# Stepwise mutation of a nanobody against a YueH-like protein

The target was a YueH-like family protein from Staphylococcus.

Target sequence: MQIRHLPDDTRVYLHKDDQIHHYFVGIPDYNWSLELTTHVDTCEMKEEIIMHLFTIFDEQKCTQIATRVIEWIDEY

Starting nanobody sequence: QVQLQESGGGLVQPGGSLRLSCAASGFTFSDYFMSWVRQAPGEGREWVSTISPRGTLSYYADSVKGRFTIARDNVKNTLYLLMDSLKSDDTAVYYCARGLVRDGNAEYWGQGTQVTVSS

Structure prediction before any mutation:
């Protein structure tokens, strides 16, 4: 499990579970988490993150957060 | 300029089916989430469905889940809504909207197409 920080210092928990082929993304300050299958490309993962964050933020902020998360996924 | 033109509405009996289309122009269609929103007479706008830019993720309001199918053709720049098992409560003007929808609002939408479900 990795701990990453958004530009405003918000903590993001990122974990790759190789047994079930998922990423877990958790953001405790937002009371938000999402599981992503590794069987899709990162463009599809980004779209899913945006849609699920939209309950909390506007589309622009969702896209900014999703972009950062995808950059971190690409570093695994 | 962003242009969205809905079509395919009409009068149908309960239990019937319709397919709505939305022709899109003036933007890169495949880069955007696309949504359907509806407005019944005397009511506010209600989000119906949203599809991701690549068409791989689709989301529905509980009131239409299992009966409606959203689809897109990124070659033809066209958004679709396949409506099955129509009920009188589905009577509304249906709008195609670019992007995600919050509280029935979007920045860009078309003129709408009327769907009337009556016995």
């Amino acid at each position: 499990m990795q701990i990453r920080h958004l530009p405003d210092d918000t903590r993001v928990y990122l974990h790759k579970d190789d047994q079930i082929h998922h990423y877990f993304v958790g953001i405790p300050d937002y009371n938000w988490s999402l599981e992503l299958t590794t069987h899709v490309d990162t463009c599809e993962m980004k779209e899913e993150i945006i849609m699920h964050l939209f309950t909390i933020f506007d589309e622009q902020k969702c896209t900014q957060i999703a972009t950062r998360v995808i950059e971190w996924i690409d570093e695994y | 300029q962003v242009q969205l033109q809905e079509s395919g509405g009409g009068l149908v009996q309960p239990g019937g089916s319709l397919r709505l289309s939305c022709a899109a122009s003036g933007f890169t269609f495949s880069d955007y989430f696309m949504s359907w929103v509806r407005q019944a007479p005397g009511e506010g706008r209600e989000w119906v469905s949203t599809i991701s830019p690549r068409g791989t993720l689709s989301y529905y309001a509980d009131s239409v889940k299992g009966r409606f199918t959203i689809a897109r053709d990124n070659v033809k720049n066209t958004l679709y809504l396949l409506m099955d098992s129509l009920k009188s409560d589905d009577t509304a003007v249906y709008y195609c909207a670019r992007g995600l929808v919050r509280d029935g609002n979007a920045e860009y939408w078309g003129q709408g197409t009327q769907v009337t479900v009556s016995s």

Binding was never measured; every structure and outcome here is a computed prediction.

## 1. S52→R and R54→V

The starting nanobody served as the first reference. In its CDR2, S52 hydrogen-bonded to target E47, while R54 formed a salt bridge with target D41, rested against C43 and made a backbone hydrogen bond to E47.

Once S52→R and R54→V were introduced, the nanobody became a weaker binder in the prediction. It could not be placed reliably on the target. Arginine may have been too large for the serine's place, and valine could not keep the salt bridge, but the two effects were not separated.

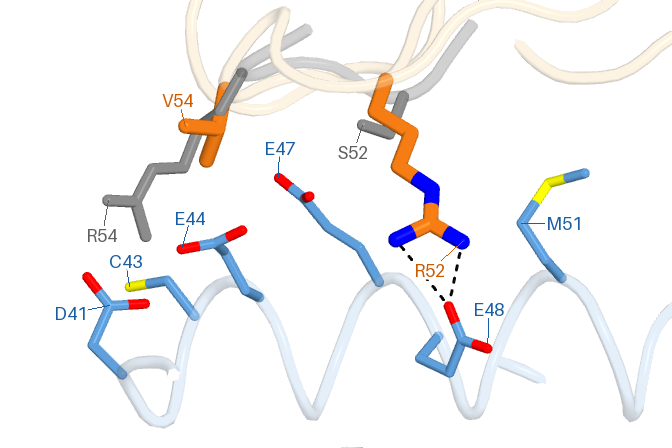
S52→R and R54→V, with old side chains in gray, new ones in orange, and target residues including D41, C43 and E47 in blue. The close-ups each come from a single predicted structure, whose polar contacts are dashed; the text goes by what most predictions agree on, which may be fewer bonds.

## 2. F33→E and L57→V

Binder F33, in CDR1, lay against the target's helical residues E47, I50 and M51. Binder L57, in CDR2, touched target E47 and E48.

The short version for F33→E with L57→V: likely worse binding than the reference. No dependable complex emerged. Plausibly, glutamate gave up a hydrophobic contact and brought negative charge close to target E47, while valine had less reach than leucine.

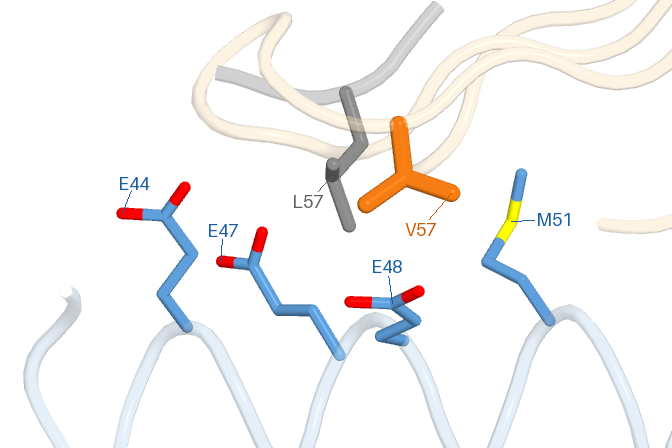
L57→V beside target E44, E47, E48 and M51.

## 3. P53→H and R102→S

Binder P53, in CDR2, sat against target E47. In CDR3, R102 leaned on target F54 and hydrogen-bonded to the backbone of target F54 and F57.

With P53→H and R102→S on the binder, predicted affinity decreased relative to the reference. The new contacts were uncertain. Serine was probably too short to reach the target backbone, though a bulky histidine beside target E47 could also have contributed.

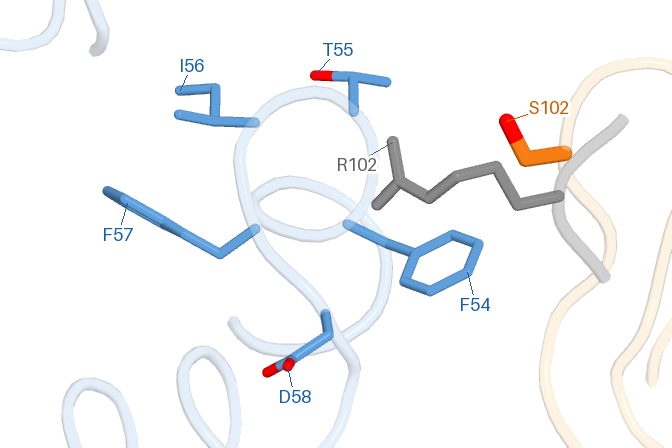
R102→S near the target stretch from F54 to D58.

## 4. L100→I

Binder L100, in CDR3, nestled against target F54 and E59 and made a backbone hydrogen bond to E59.

Once L100→I was made, the nanobody was predicted to bind more weakly than the reference. Its position on the target was left unresolved. Isoleucine matches leucine in size but branches nearer the backbone, so side-chain shape may have mattered here.

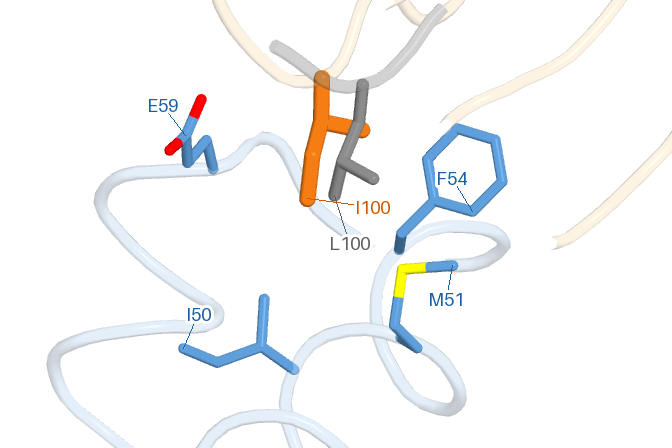
L100→I among target I50, M51, F54 and E59.

## 5. R54→S and L100→I

This design paired the same CDR3 mutation, beside target F54 and E59, with serine in place of binder R54, the salt-bridge partner of target D41.

The short version for R54→S with L100→I: likely no change, so the reference stayed. Binder S54 lost the contacts with target D41 and C43, kept the backbone hydrogen bond to E47 and added further hydrogen bonding to that residue. Binder I100 touched target F54 but not E59. Since L100→I alone had fared worse, serine appeared to compensate, perhaps through its hold on target E47.

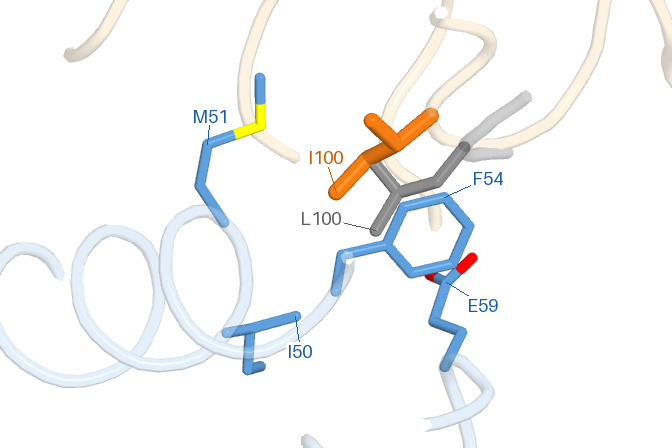
L100→I in the double mutant, with target I50, M51, F54 and E59.

## 6. R54→D and L57→H

Both mutations fell in CDR2, where R54 engaged target D41, C43 and E47, and L57 lay along target E47 and E48.

With R54→D and L57→H on the binder, computed affinity fell below that of the reference. The prediction gave no trustworthy arrangement of the pair. Aspartate may have been repelled by target D41 and E47, and histidine may have fitted the helix less well than leucine.

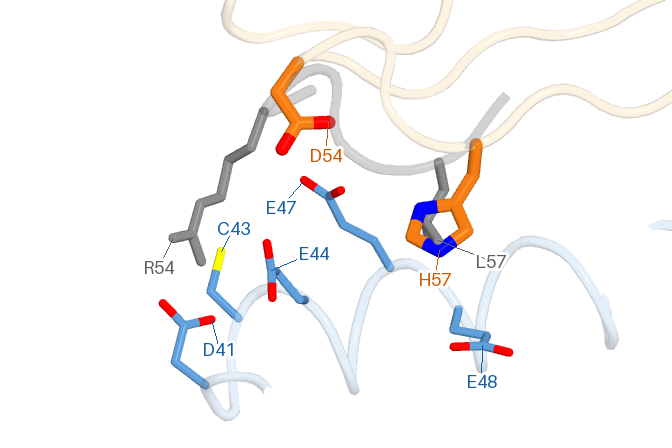
R54→D and L57→H facing target D41, C43, E44, E47 and E48.

## 7. T56→A

Binder T56, in CDR2, only grazed target E44 and E47.

Once T56→A was introduced, the modelled nanobody became neither a tighter nor a weaker binder, and the mutation was not kept. The alanine rested against target E44. Threonine's hydroxyl group had apparently contributed little.

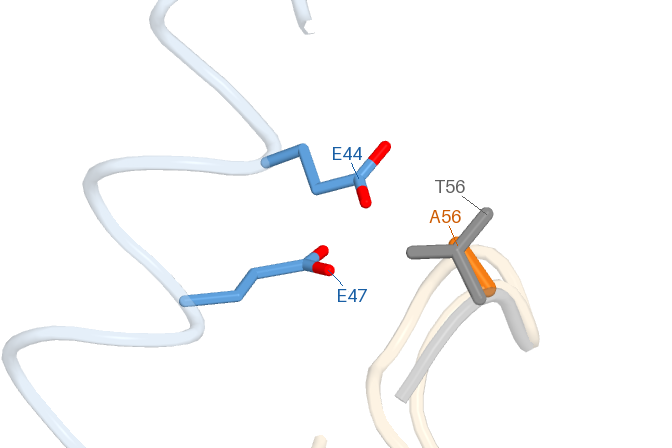
T56→A next to target E44 and E47.

## 8. N105→G

Binder N105, in CDR3, had no consistent contact with the target.

The short version for N105→G: likely no change in binding, and the reference was retained. Glycine made no lasting contact either, which suggested that this part of the loop lay outside the interface.

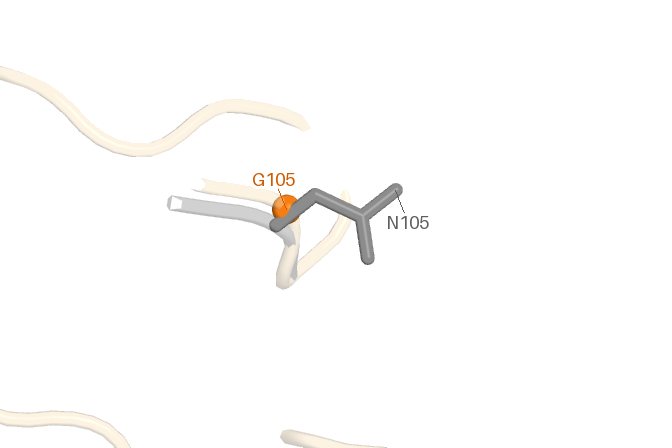
N105→G, with no target residue close enough to be drawn.

## 9. S52→H and L57→R

Binder S52 hydrogen-bonded to target E47, and its CDR2 neighbour L57 covered target E47 and E48.

With S52→H and L57→R on the binder, expected affinity dropped relative to the reference. No clear binding geometry was found. Arginine might seem suited to these glutamates, but any attraction could have been outweighed by crowding at binder position 52 or by the loss of leucine's fit.

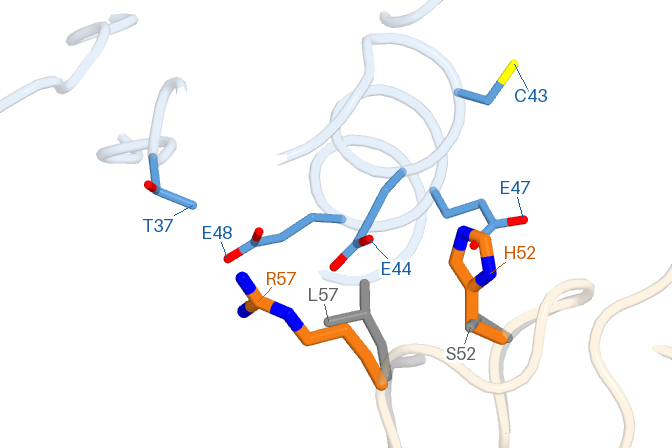
S52→H and L57→R laid onto the reference's pose, near target C43, E44, E47 and E48.

## 10. L100→Y

Tyrosine replaced the CDR3 leucine that contacted target F54 and E59.

Once L100→Y was in place, the nanobody became a weaker predicted binder than the reference. Its contacts could not be assigned with confidence. The large, rigid ring probably did not suit a site where even isoleucine had seemed a poorer fit.

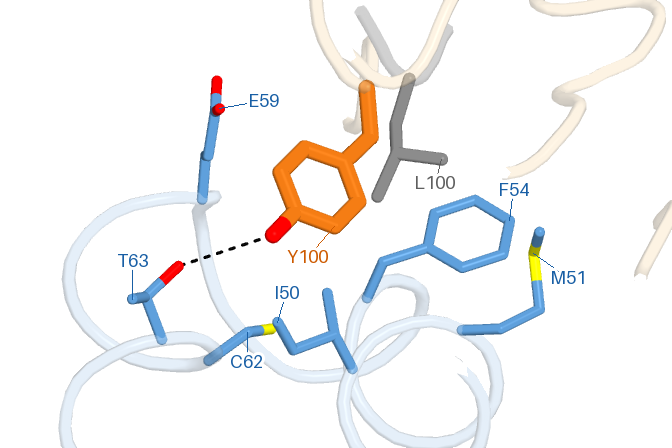
L100→Y amid target I50, M51, F54, E59, C62 and T63.

## 11. S52→D and R54→F

In the reference's CDR2, S52 and R54 both hydrogen-bonded to target E47, and R54 also reached target D41 and C43.

The short version for S52→D with R54→F: likely worse binding. The modelled complex was too uncertain to interpret. Aspartate would have placed a like charge beside target E47, and phenylalanine offered no polar side-chain bond in exchange for the salt bridge; either could have been responsible.

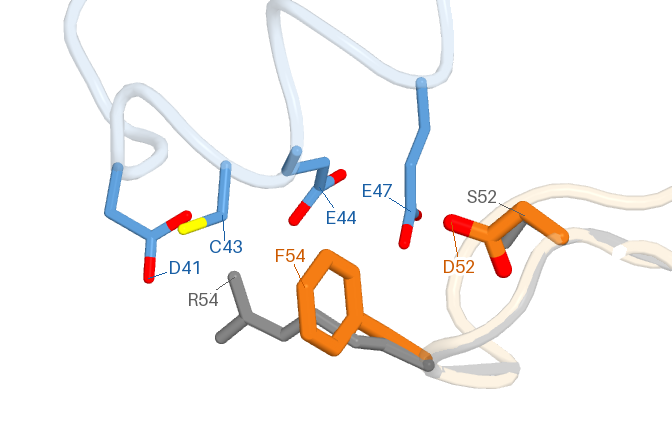
S52→D and R54→F superimposed on the reference's pose, with target D41, C43, E44 and E47.

## 12. T50→S and R54→S

Binder T50, in CDR2, made only glancing contact with target M51. Binder R54 paired with target D41 and also contacted C43 and E47.

With T50→S and R54→S on the binder, predicted affinity increased, and this design became the reference. Binder S50 had no persistent target contact, while S54 again kept the backbone bond to target E47 and supplemented it. Together with design 5, this suggested that a small hydrogen-bond donor suited binder position 54 better than arginine did. T50→S was never tested alone, so its share remained unknown.

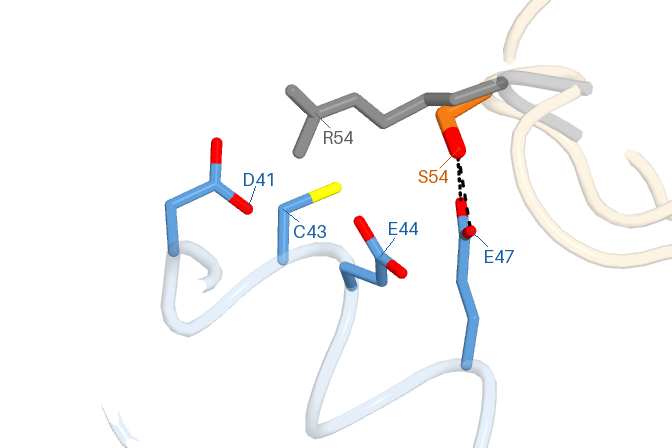
R54→S beside target D41, C43, E44 and E47.

## 13. T56→R

In the new reference, binder T56 still just brushed target E44 and E47.

Once T56→R was introduced, the nanobody became a tighter binder in the prediction, and the mutation joined the reference. Binder R56 formed salt bridges with target D41 and E44 and lay against E44. Alanine had made little difference here in the starting nanobody, so the gain probably came from arginine's reach and charge. Target D41 thus regained a positive partner, now from a different position in the loop.

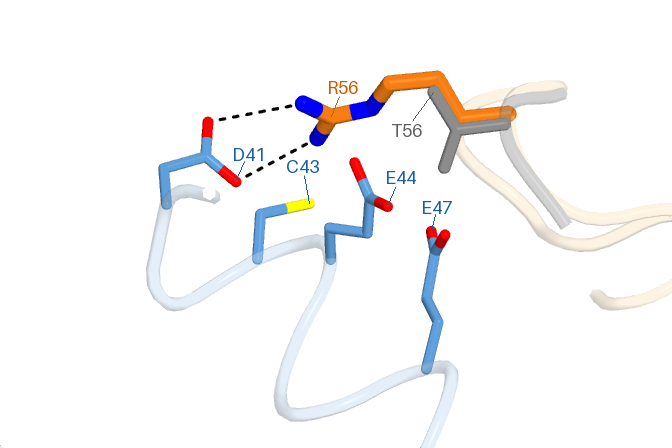
T56→R with target D41, C43, E44 and E47.

## 14. S54→Q and R102→L

Binder S54 hydrogen-bonded to target E47. Binder R102 touched target F54 and bonded to the backbone of target F54 and F57.

The short version for S54→Q with R102→L: likely far worse binding than the reference. The nanobody found no convincing placement. Leucine's side chain cannot donate hydrogen bonds, and glutamine may have been too long to reproduce serine's geometry, so both ends of the interface could have suffered.

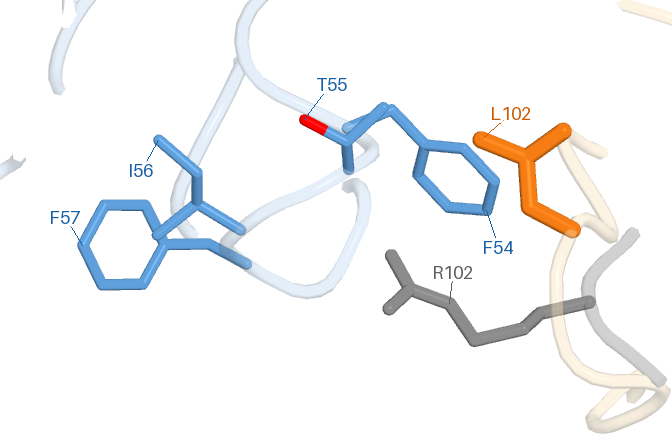
R102→L near target F54, T55, I56 and F57.

## 15. R56→H and L100→Y

Binder R56 held the salt bridges to target D41 and E44. In this reference, binder L100 contacted target M51 as well as F54 and E59.

With R56→H and L100→Y on the binder, computed affinity fell far below that of the reference. No reliable contacts could be read. Histidine, shorter and mostly uncharged, was unlikely to maintain the salt bridges, and the tyrosine had already been unfavorable alone.

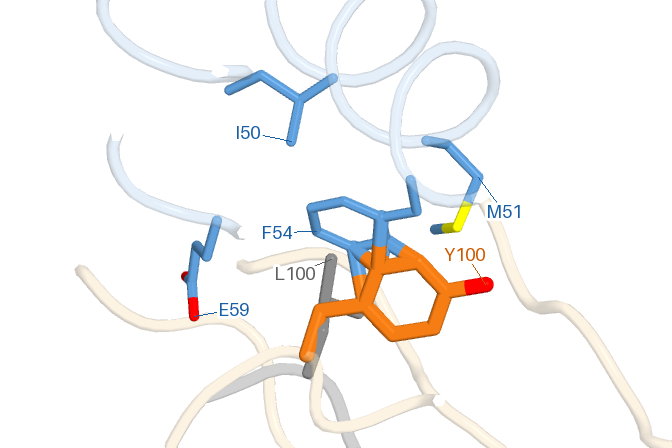
L100→Y beside target I50, M51, F54 and E59.

## 16. Y59→N and R102→K

Binder Y59, in CDR2, rested on target M51, while R102 in CDR3 touched target F54 and bonded to the backbone of F54 and F57.

Once Y59→N and R102→K were introduced, the nanobody was predicted to bind more tightly than the reference, and both were kept. Binder N59 still touched target M51, K102 preserved arginine's contacts, and binder L57 gained a contact with target M51. The smaller asparagine may have made room for that leucine, but such similar contacts did not clearly explain the gain or show which mutation produced it.

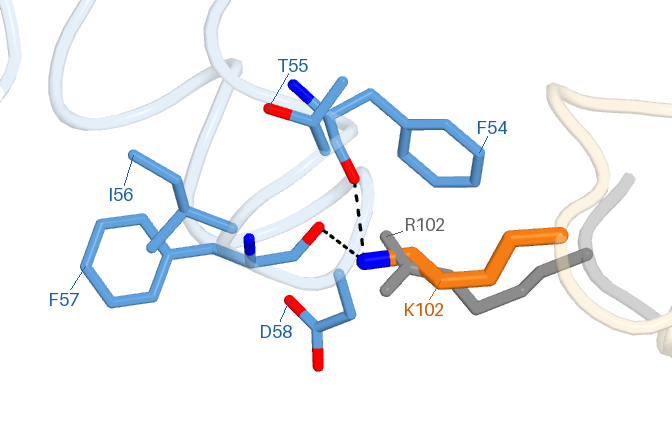
R102→K alongside target residues F54 to D58.

## The final design and what the predictions favored

Design 16 was the best overall, carrying T50→S, R54→S, T56→R, Y59→N and R102→K. Its predicted binding was far better than that of the starting nanobody, and its interface was modelled with confidence.

Final sequence: QVQLQESGGGLVQPGGSLRLSCAASGFTFSDYFMSWVRQAPGEGREWVSSISPSGRLSNYADSVKGRFTIARDNVKNTLYLLMDSLKSDDTAVYYCARGLVKDGNAEYWGQGTQVTVSS

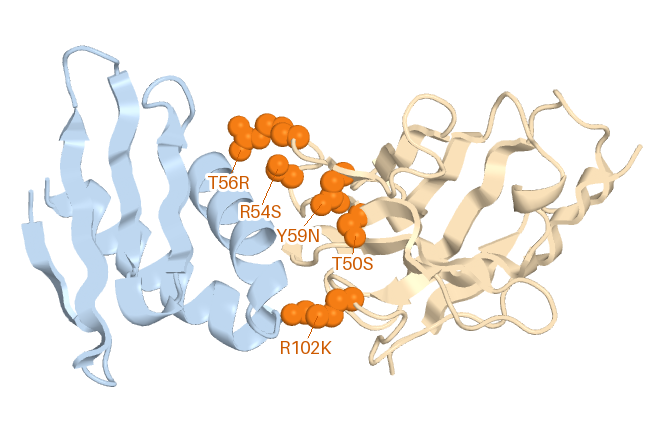
The whole final complex, with the target in pale blue, the binder in pale orange and side chains that differ from the start as orange spheres.

On the target's acidic patch, the predictions favored small hydrogen-bond donors close in and a long positive side chain alongside. Serines at binder positions 52 and 54 bonded to target E47, with binder P53 resting against it, while binder R56 reached target D41 and E44. Along the same helix, they favored keeping binder F33 against target E47, I50 and M51, and binder L57 across target E44, E47, E48 and M51. Asparagine sufficed at binder position 59.

Around target F54, the predictions favored leucine at binder position 100 and a long, positively charged donor at 102, lysine or arginine, to reach the target backbone. They disfavored isoleucine and tyrosine at binder position 100. They also went against designs with acidic residues at binder positions 33, 52 or 54, bulky residues at 52, or serine or leucine at 102, although these last cautions rested on paired mutations.